Nanobody variants against Psb28

The target is the photosystem II reaction center Psb28 protein.

Target sequence: MSAAIQFTRGIDEPVVPDVRLTRSRDGQNGTATFYFDEPQALVGEVRQDITGMYLLDDEGELATREVKAKFINGQPAGLEAVYLMRSPEEWDRFMRFMQRYAEANGLGFTEA

Starting nanobody, numbered sequentially rather than by an antibody scheme: EVQLVESGGGLVQPGGSLRLSCAASGFDLEFSILSWVRQAPGKGLEWIGRIYFSGSTEYNPSLKSLVTISRDNSKNTLYLQMNSLRAEDTATYYCATSPAFGRHPDRYDYWGQGTTVTVSS

Co-folded model of the target and the binder:
């Protein structure tokens, strides 16, 4: 397995998110904000208990419990998750995950 | 207070070249997908190309031989080099941003005001 995202351990989320990044000027702090539109964890036929967001690759797991549902007309429509990085090392580790995840999903985060 | 400001437009003769700039403030261009889009008078939007977070570029196949997108992260500036310009390249040129990662890099968060290029003898 090259990389996957889960909201319940053991269940891969097939919907690919949008990810926005910010980083402090000194490189000591970073934030990645994930936006999932109608993820299977939320709108799929099988009900899932959302315990957090788990980013899994060959190096292991990164995790956050900062996950919020988004609603449209009273119906769940999306998930927002925030992953904080508190060192350059955490930033670099997250970037390696994102690279692997992009490759696994055929996306242009990587160089051609 | 995110702001994108294009510059470098103007009048150019057919066959000429022009480099457009897009200066960003309020965020770091490095952490976004950056696109160039143009709109000719009376026409719809036409995507020119984009540069991804990684530095990889993707171009509209019909324009690929005529344009080059680059960025300078230290100046927080995106560039569009255009060559062999023709009258049909007359348009307002915009830069736009998308999230660092996603399946929809053509859904833009922020736009510049545009810079006008006129190709005429």
């Amino acid at each position: 397995m090259s990389a996957a995202i889960q909201f319940t351990r053991g269940i891969d989320e097939p919907v690919v998110p949008d990810v926005r990044l910010t980083r402090s000027r000194d490189g000591q702090n970073g934030t990645a904000t994930f936006y999932f539109d109608e993820p299977q964890a939320l709108v799929g036929e099988v009900r899932q208990d959302i315990t957090g967001m788990y980013l899994l690759d060959d190096e292991g797991e990164l995790a956050t419990r900062e996950v919020k549902a988004k609603f449209i007309n009273g119906q769940p429509a999306g998930l927002e998750a925030v992953y904080l990085m508190r060192s350059p090392e955490e930033w670099d580790r997250f970037m390696r995950f994102m690279q692997r995840y992009a490759e696994a999903n055929g996306l242009g985060f990587t160089e051609a | 207070e995110v702001q994108l400001v294009e510059s470098g437009g103007g009048l150019v003769q057919p066959g000429g070249s022009l480099r457009l700039s897009c200066a960003a403030s309020g965020f770091d261009l490095e952490f976004s997908i950056l696109s160039w889009v143009r709109q000719a008078p009376g026409k719809g939007l036409e995507w020119i190309g984009r540069i991804y977070f990684s530095g990889s570029t993707e171009y509209n196949p019909s324009l690929k031989s005529l344009v080059t997108i680059s960025r300078d992260n230290s100046k927080n500036t995106l560039y569009l080099q255009m060559n062999s310009l023709r009258a049909e390249d007359t348009a307002t040129y915009y830069c736009a941003t998308s999230p660092a990662f996603g399946r929809h890099p053509d859904r833009y968060d922020y736009w510049g005001q545009g810079t006008t290029v006129t190709v005429s003898s």

Every structure and every effect on binding described here comes from computation, not experiment.

Q: With the starting nanobody as the working design, does F53→W/S54→Y leave binding unchanged?

A: No, predicted binding goes down. In CDR2, W53 still lies against target M95 and F109 but leaves L21, while Y54 hydrogen-bonds to the target backbone at G108 instead of T110. The larger side chains may fit poorly, though their effects cannot be separated.

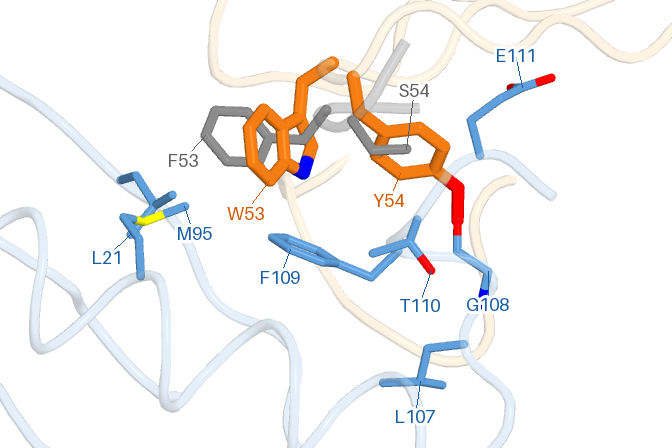
F53→W/S54→Y near target L21, M95, G108, F109 and T110, with old side chains gray, new ones orange and target residues blue. Throughout, dashed lines are the polar contacts of just the one model drawn; only those that persist from model to model count as bonds in the text.

Q: May I ask whether F53→Y/S54→N/P99→T is bad news for binding?

A: Yes, the prediction is very bad news. In the working design, F53 meets hydrophobic target residues L21, M95 and F109, S54 bonds to target T110, and P99 in CDR3 rests on target D18 and R20. The variant cannot be placed reliably, so its contacts offer no explanation.

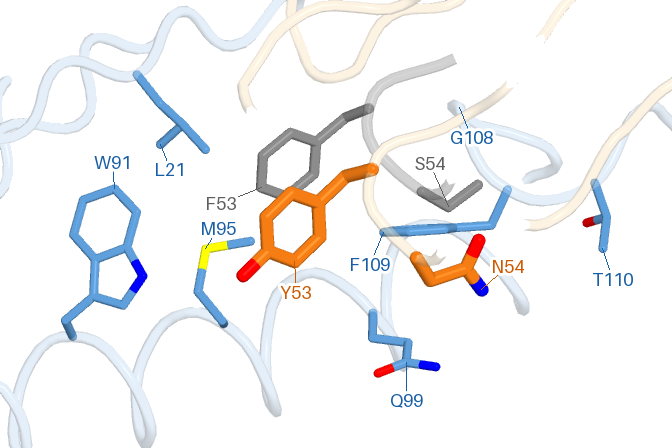
F53→Y/S54→N near target L21, M95, F109 and T110.

Q: Identify the impact of S54→R/R103→Y on binding strength.

A: Predicted binding strength decreases sharply. The changes replace the CDR2 serine that bonds to the backbone of target T110 and the CDR3 arginine that lies along target V16 and L107. Where the new side chains sit is uncertain, and neither can be blamed alone.

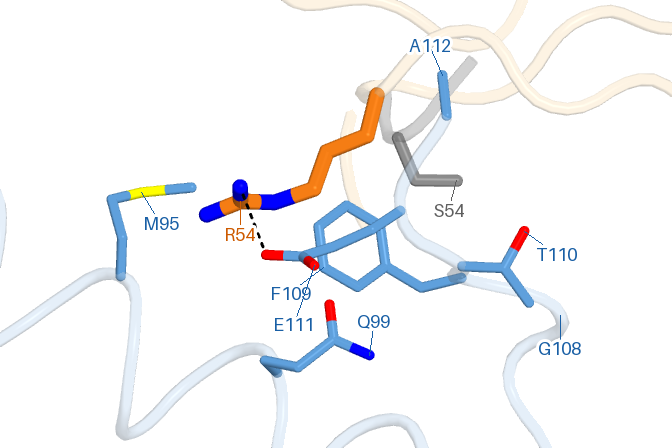
S54→R near target G108, F109, T110 and E111.

Q: Quick question: does F101→Y make the nanobody bind better?

A: No, it is predicted to bind worse. Binder F101, in CDR3, occupies a largely hydrophobic pocket formed by target V16, V19, M98, Y101, A102, L107 and F109. Tyrosine keeps the backbone hydrogen bond to target V19 and reaches L21, but loses V16, Y101 and L107. Its polar hydroxyl probably suits these surroundings poorly.

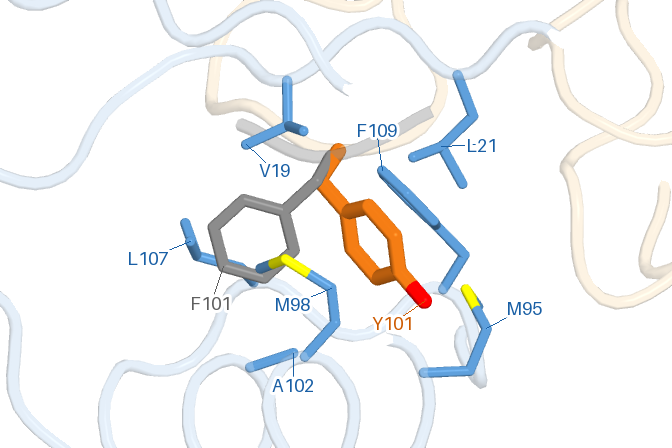
F101→Y among target V19, L21, M98, A102 and F109.

Q: Compare the D109→Y variant with the working design: which binds more tightly?

A: The working design does, by a wide predicted margin. Binder D109, in CDR3, forms a salt bridge with target R20 that neutral tyrosine cannot make. Losing the charge pair is a likely cause, although the variant's modelled arrangement is too uncertain to confirm it.

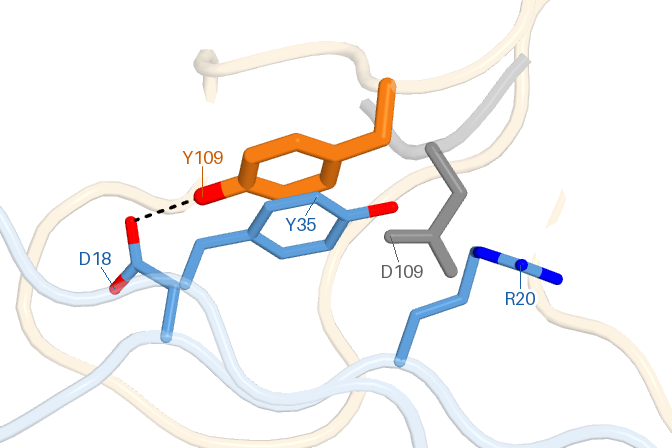
D109→Y near target D18, R20 and Y35, with the old binder overlaid on the new pose.

Q: Evaluate the effect of S56→R/F101→Y on affinity.

A: Predicted affinity decreases. In CDR2, S56 hydrogen-bonds to the backbone of target E111 and A112, whereas arginine only leans on T110. The tyrosine again loses target V16 and Y101. Since F101→Y is unfavorable alone, the arginine's share is unclear.

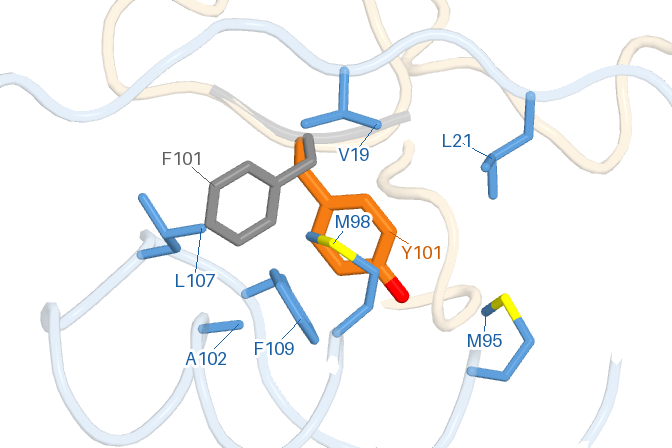
F101→Y among target V19, M95, M98, L107 and F109.

Q: Does Y52→H/S56→R/F101→Y leave binding unchanged?

A: No, computed binding goes down. In CDR2, Y52 only grazes target G108, while H52 rests on target F109 and R56 bonds to that residue's backbone. These contacts apparently do not make up for the lost S56 bonds and the tyrosine in the hydrophobic pocket.

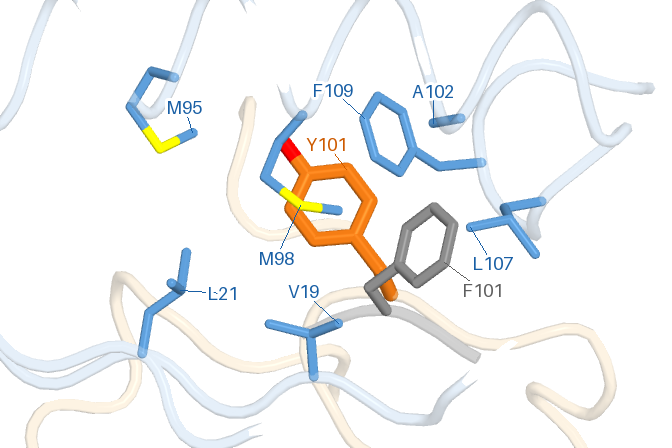
F101→Y beside target V19, M95, M98, A102 and F109.

Q: May I ask whether S54→G/R103→P is bad news for binding?

A: No, the prediction is very good news, and this variant becomes the working design. G54 gives up serine's bond to target T110, and P103 keeps target V16 but not L107. Nearby, binder Y52 gains target A112 and binder F53 gains target T110. The contacts hardly explain so large a gain. Glycine may free CDR2 to settle, or proline may stiffen CDR3, but neither change is tested alone.

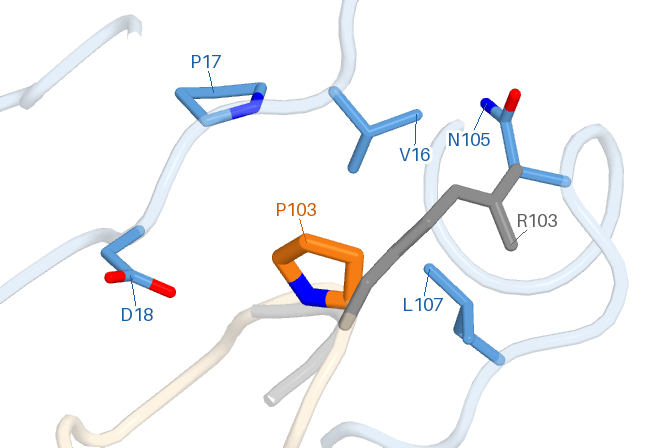
R103→P near target V16, P17, D18 and L107.

Q: Identify the impact of P99→Y on binding strength.

A: Modelled binding strength decreases greatly. Tyrosine keeps proline's contacts with target D18 and R20 and adds V19 and Y35, yet CDR2 loses contacts with target T110 and A112. Compact, rigid proline may support a loop shape that matters more than the added surface.

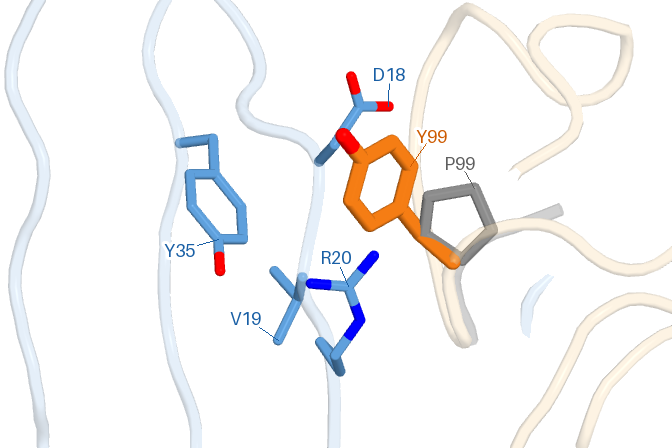
P99→Y beside target D18, V19, R20 and Y35.

Q: Quick question: does G102→T make the nanobody bind better?

A: Yes, predicted binding goes up, and T102 joins the working design. Glycine at this CDR3 position only brushes target P17, D18 and L107, whereas threonine hydrogen-bonds to D18. A hydroxyl is a good partner for a carboxylate, which plausibly outweighs a bond lost between binder S56 and target T110.

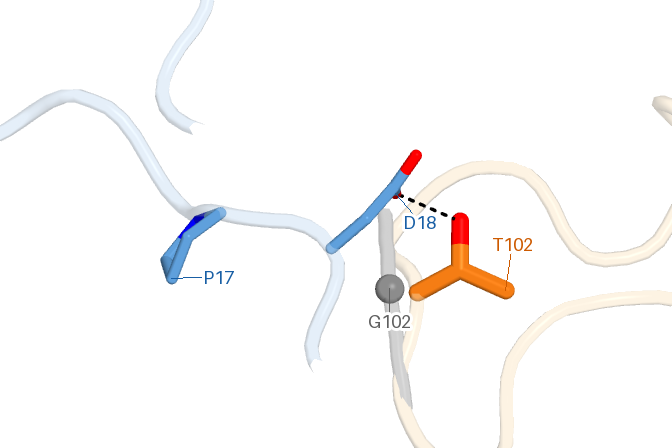
G102→T beside target P17 and D18.

Q: Compare the I33→T/A100→P variant with the working design: which binds more tightly?

A: The working design is predicted to. Binder position 33, in CDR1, has no lasting target contact either way. In CDR3, A100 makes a backbone hydrogen bond with target V19. Proline, which has no backbone NH, touches target V19, R20 and L21 but lacks that bond, making it the likelier cause, though this is not isolated.

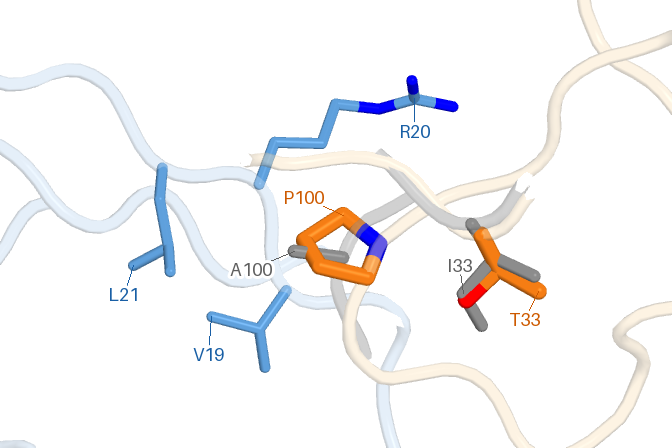
I33→T/A100→P with target V19, R20 and L21.

Q: Evaluate the effect of P99→N/F101→E on affinity.

A: Expected affinity decreases steeply. The variant removes the proline lying on target D18 and R20 and replaces the pocket-filling phenylalanine with a charged side chain. Burying a carboxylate among hydrophobic residues would probably be costly, but no dependable complex emerges to show this.

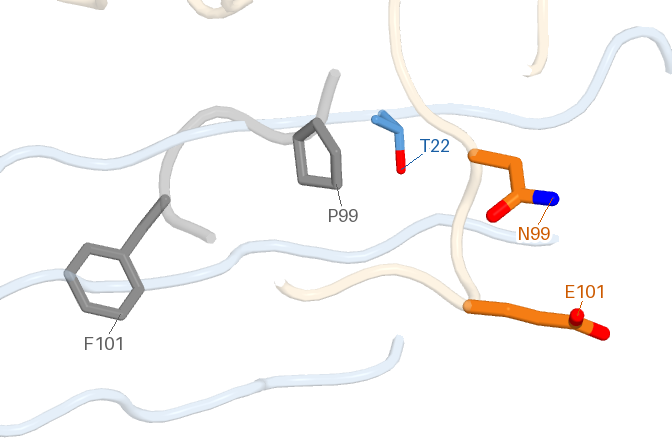
P99→N/F101→E with target T22, the old binder overlaid on the new pose.

Q: Does F101→V leave binding unchanged?

A: Yes, predicted binding is about the same, and the working design keeps F101. Valine retains the backbone bond to target V19 and contact with V19, M98 and F109, while giving up the rest of the pocket. A smaller hydrophobic side chain appears to be enough here.

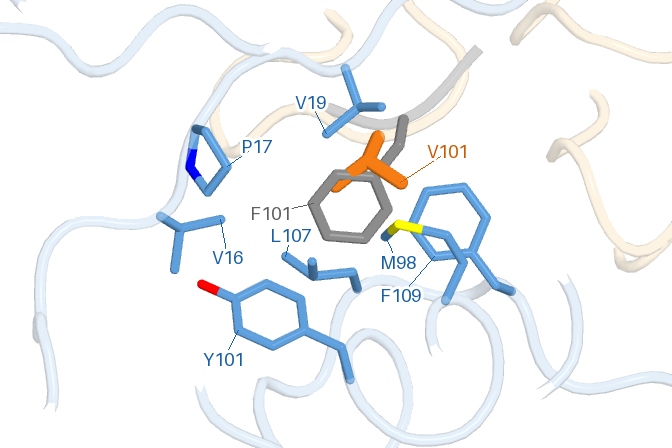
F101→V among target V16, V19, M98, Y101 and F109.

Q: May I ask whether F53→Y/P99→R is bad news for binding?

A: Yes, it is predicted to be very bad news. Binder Y53 keeps target M95 but loses L21, F109 and T110. Binder R99 meets target Y35 instead of D18 and R20, and the backbone bond between binder A100 and target V19 disappears. A long cation near target R20, or a hydroxyl on the hydrophobic patch, could be responsible.

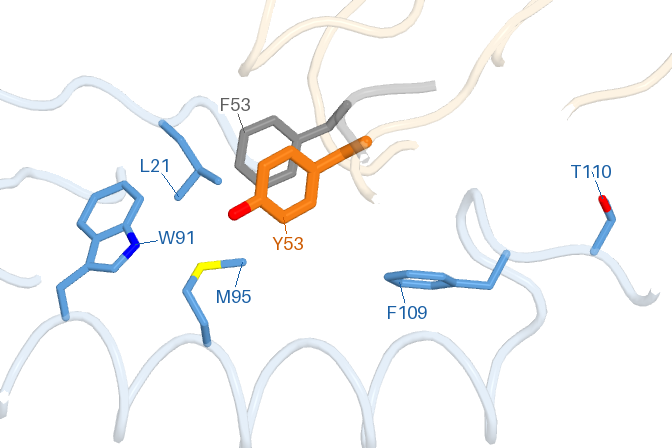
F53→Y near target L21, M95, F109 and T110.

Q: Identify the impact of F31→Y/L34→N/A100→P on binding strength.

A: Computed binding strength decreases. In CDR1, Y31 touches target L21, R23 and W91 just as phenylalanine does, and position 34 makes no persistent target contact before or after. Binder P100 again lacks the backbone bond to target V19, a plausible cause, although N34 might also disturb the nanobody's own packing.

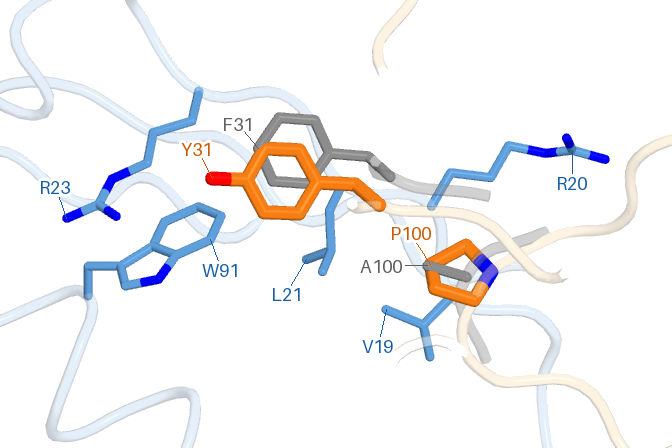
F31→Y/A100→P near target V19, R20, L21, R23 and W91.

Q: Quick question: does S56→M/A100→F/F101→I make the nanobody bind better?

A: Yes, predicted binding goes up slightly, and all three changes enter the working design. Where alanine rests only on target L21, F100 also covers V19, M95, M98 and F109. The smaller I101 holds target V19, M98 and F109, and the backbone pairing with V19 survives. Binder M56 lies along target G108, T110 and E111 rather than E111 and A112. Binder F31 and F53 lose some contacts, which may limit the joint gain.

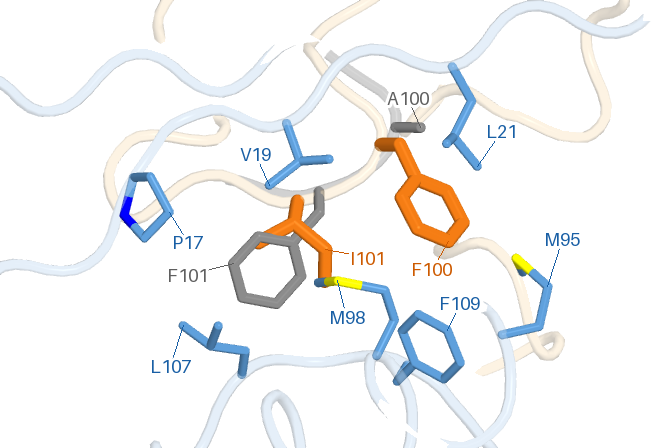
A100→F/F101→I among target V19, L21, M95, M98 and F109.

Q: Compare the F31→M/M56→K/I101→W variant with the working design: which binds more tightly?

A: The working design is predicted to bind far more tightly. M31 keeps target L21 and W91, but K56 loses methionine's packing and only skims target G108. W101 spreads across the pocket and adds a bond to the backbone of target P17. It may be too bulky beside binder F100, but the contacts do not settle the cause.

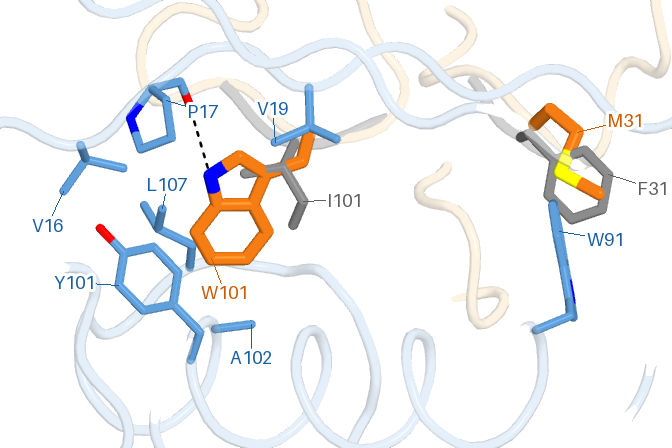
F31→M/I101→W near target V16, P17, V19, W91 and L107.

Q: Evaluate the effect of F31→I/G54→H on affinity.

A: Predicted affinity decreases. I31 retains target L21 and W91. In the working design, G54 makes a backbone bond with target F109, whereas histidine bonds to target G108 and lies against Q99, G108 and F109. Binder F53 loses target M95 and F109, and binder F100 also loses target F109, suggesting that histidine displaces these rings, though I31 may contribute.

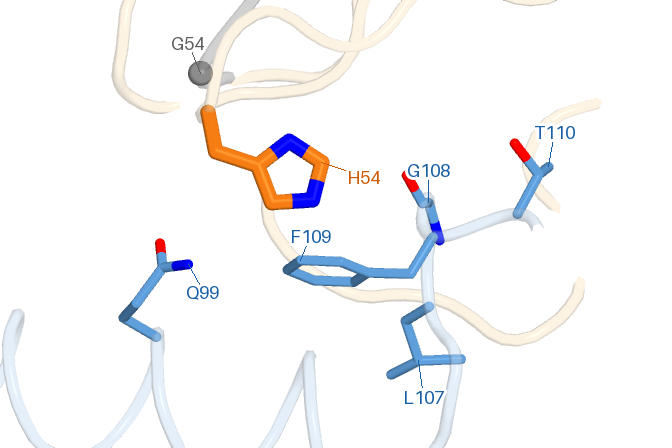
G54→H near target Q99, G108, F109 and T110.

The best design overall carries S54→G/S56→M/A100→F/F101→I/G102→T/R103→P. It is predicted to bind far better than the starting nanobody, and its interface is modelled with confidence.

Final sequence: EVQLVESGGGLVQPGGSLRLSCAASGFDLEFSILSWVRQAPGKGLEWIGRIYFGGMTEYNPSLKSLVTISRDNSKNTLYLQMNSLRAEDTATYYCATSPFITPHPDRYDYWGQGTTVTVSS

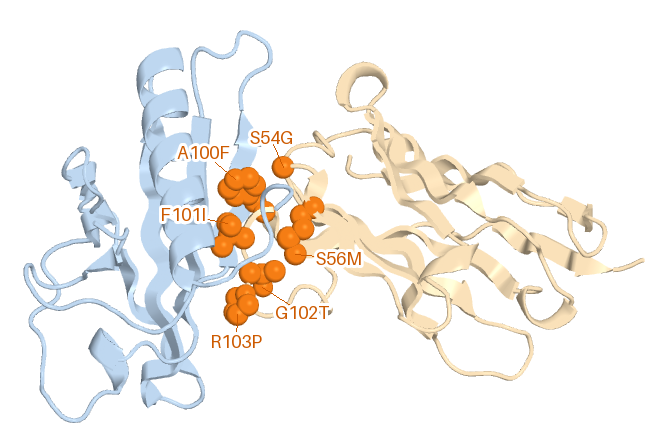
The whole final complex, with the target pale blue, the binder pale orange and the side chains that differ from the start as orange spheres.

The predictions favor a CDR3 whose backbone pairs with target V19 at binder positions 100 and 101, with hydrophobic side chains covering target V19, L21, M95, M98 and F109. Phenylalanine followed by isoleucine serves well, and position 101 need not be aromatic. Around this core, they favor binder P99 against target D18 and R20, binder T102 as a hydrogen-bond partner for target D18, and binder D109 as the charge partner of target R20.

In the other loops, the favored design sets binder F31 on target L21 and W91, binder F53 on target M95 and F109, and binder Y52 and M56 along the target's C-terminal loop. Binder G54 and P103 are favored as a pair. The clearest things to avoid in the binder are tyrosines at 99, 101 or 109, each unfavorable alone. Combined changes also argue, less directly, against proline at 100, a charge or tryptophan at 101, replacing F53 with tyrosine or tryptophan, larger side chains at 54 and a positive charge at 56.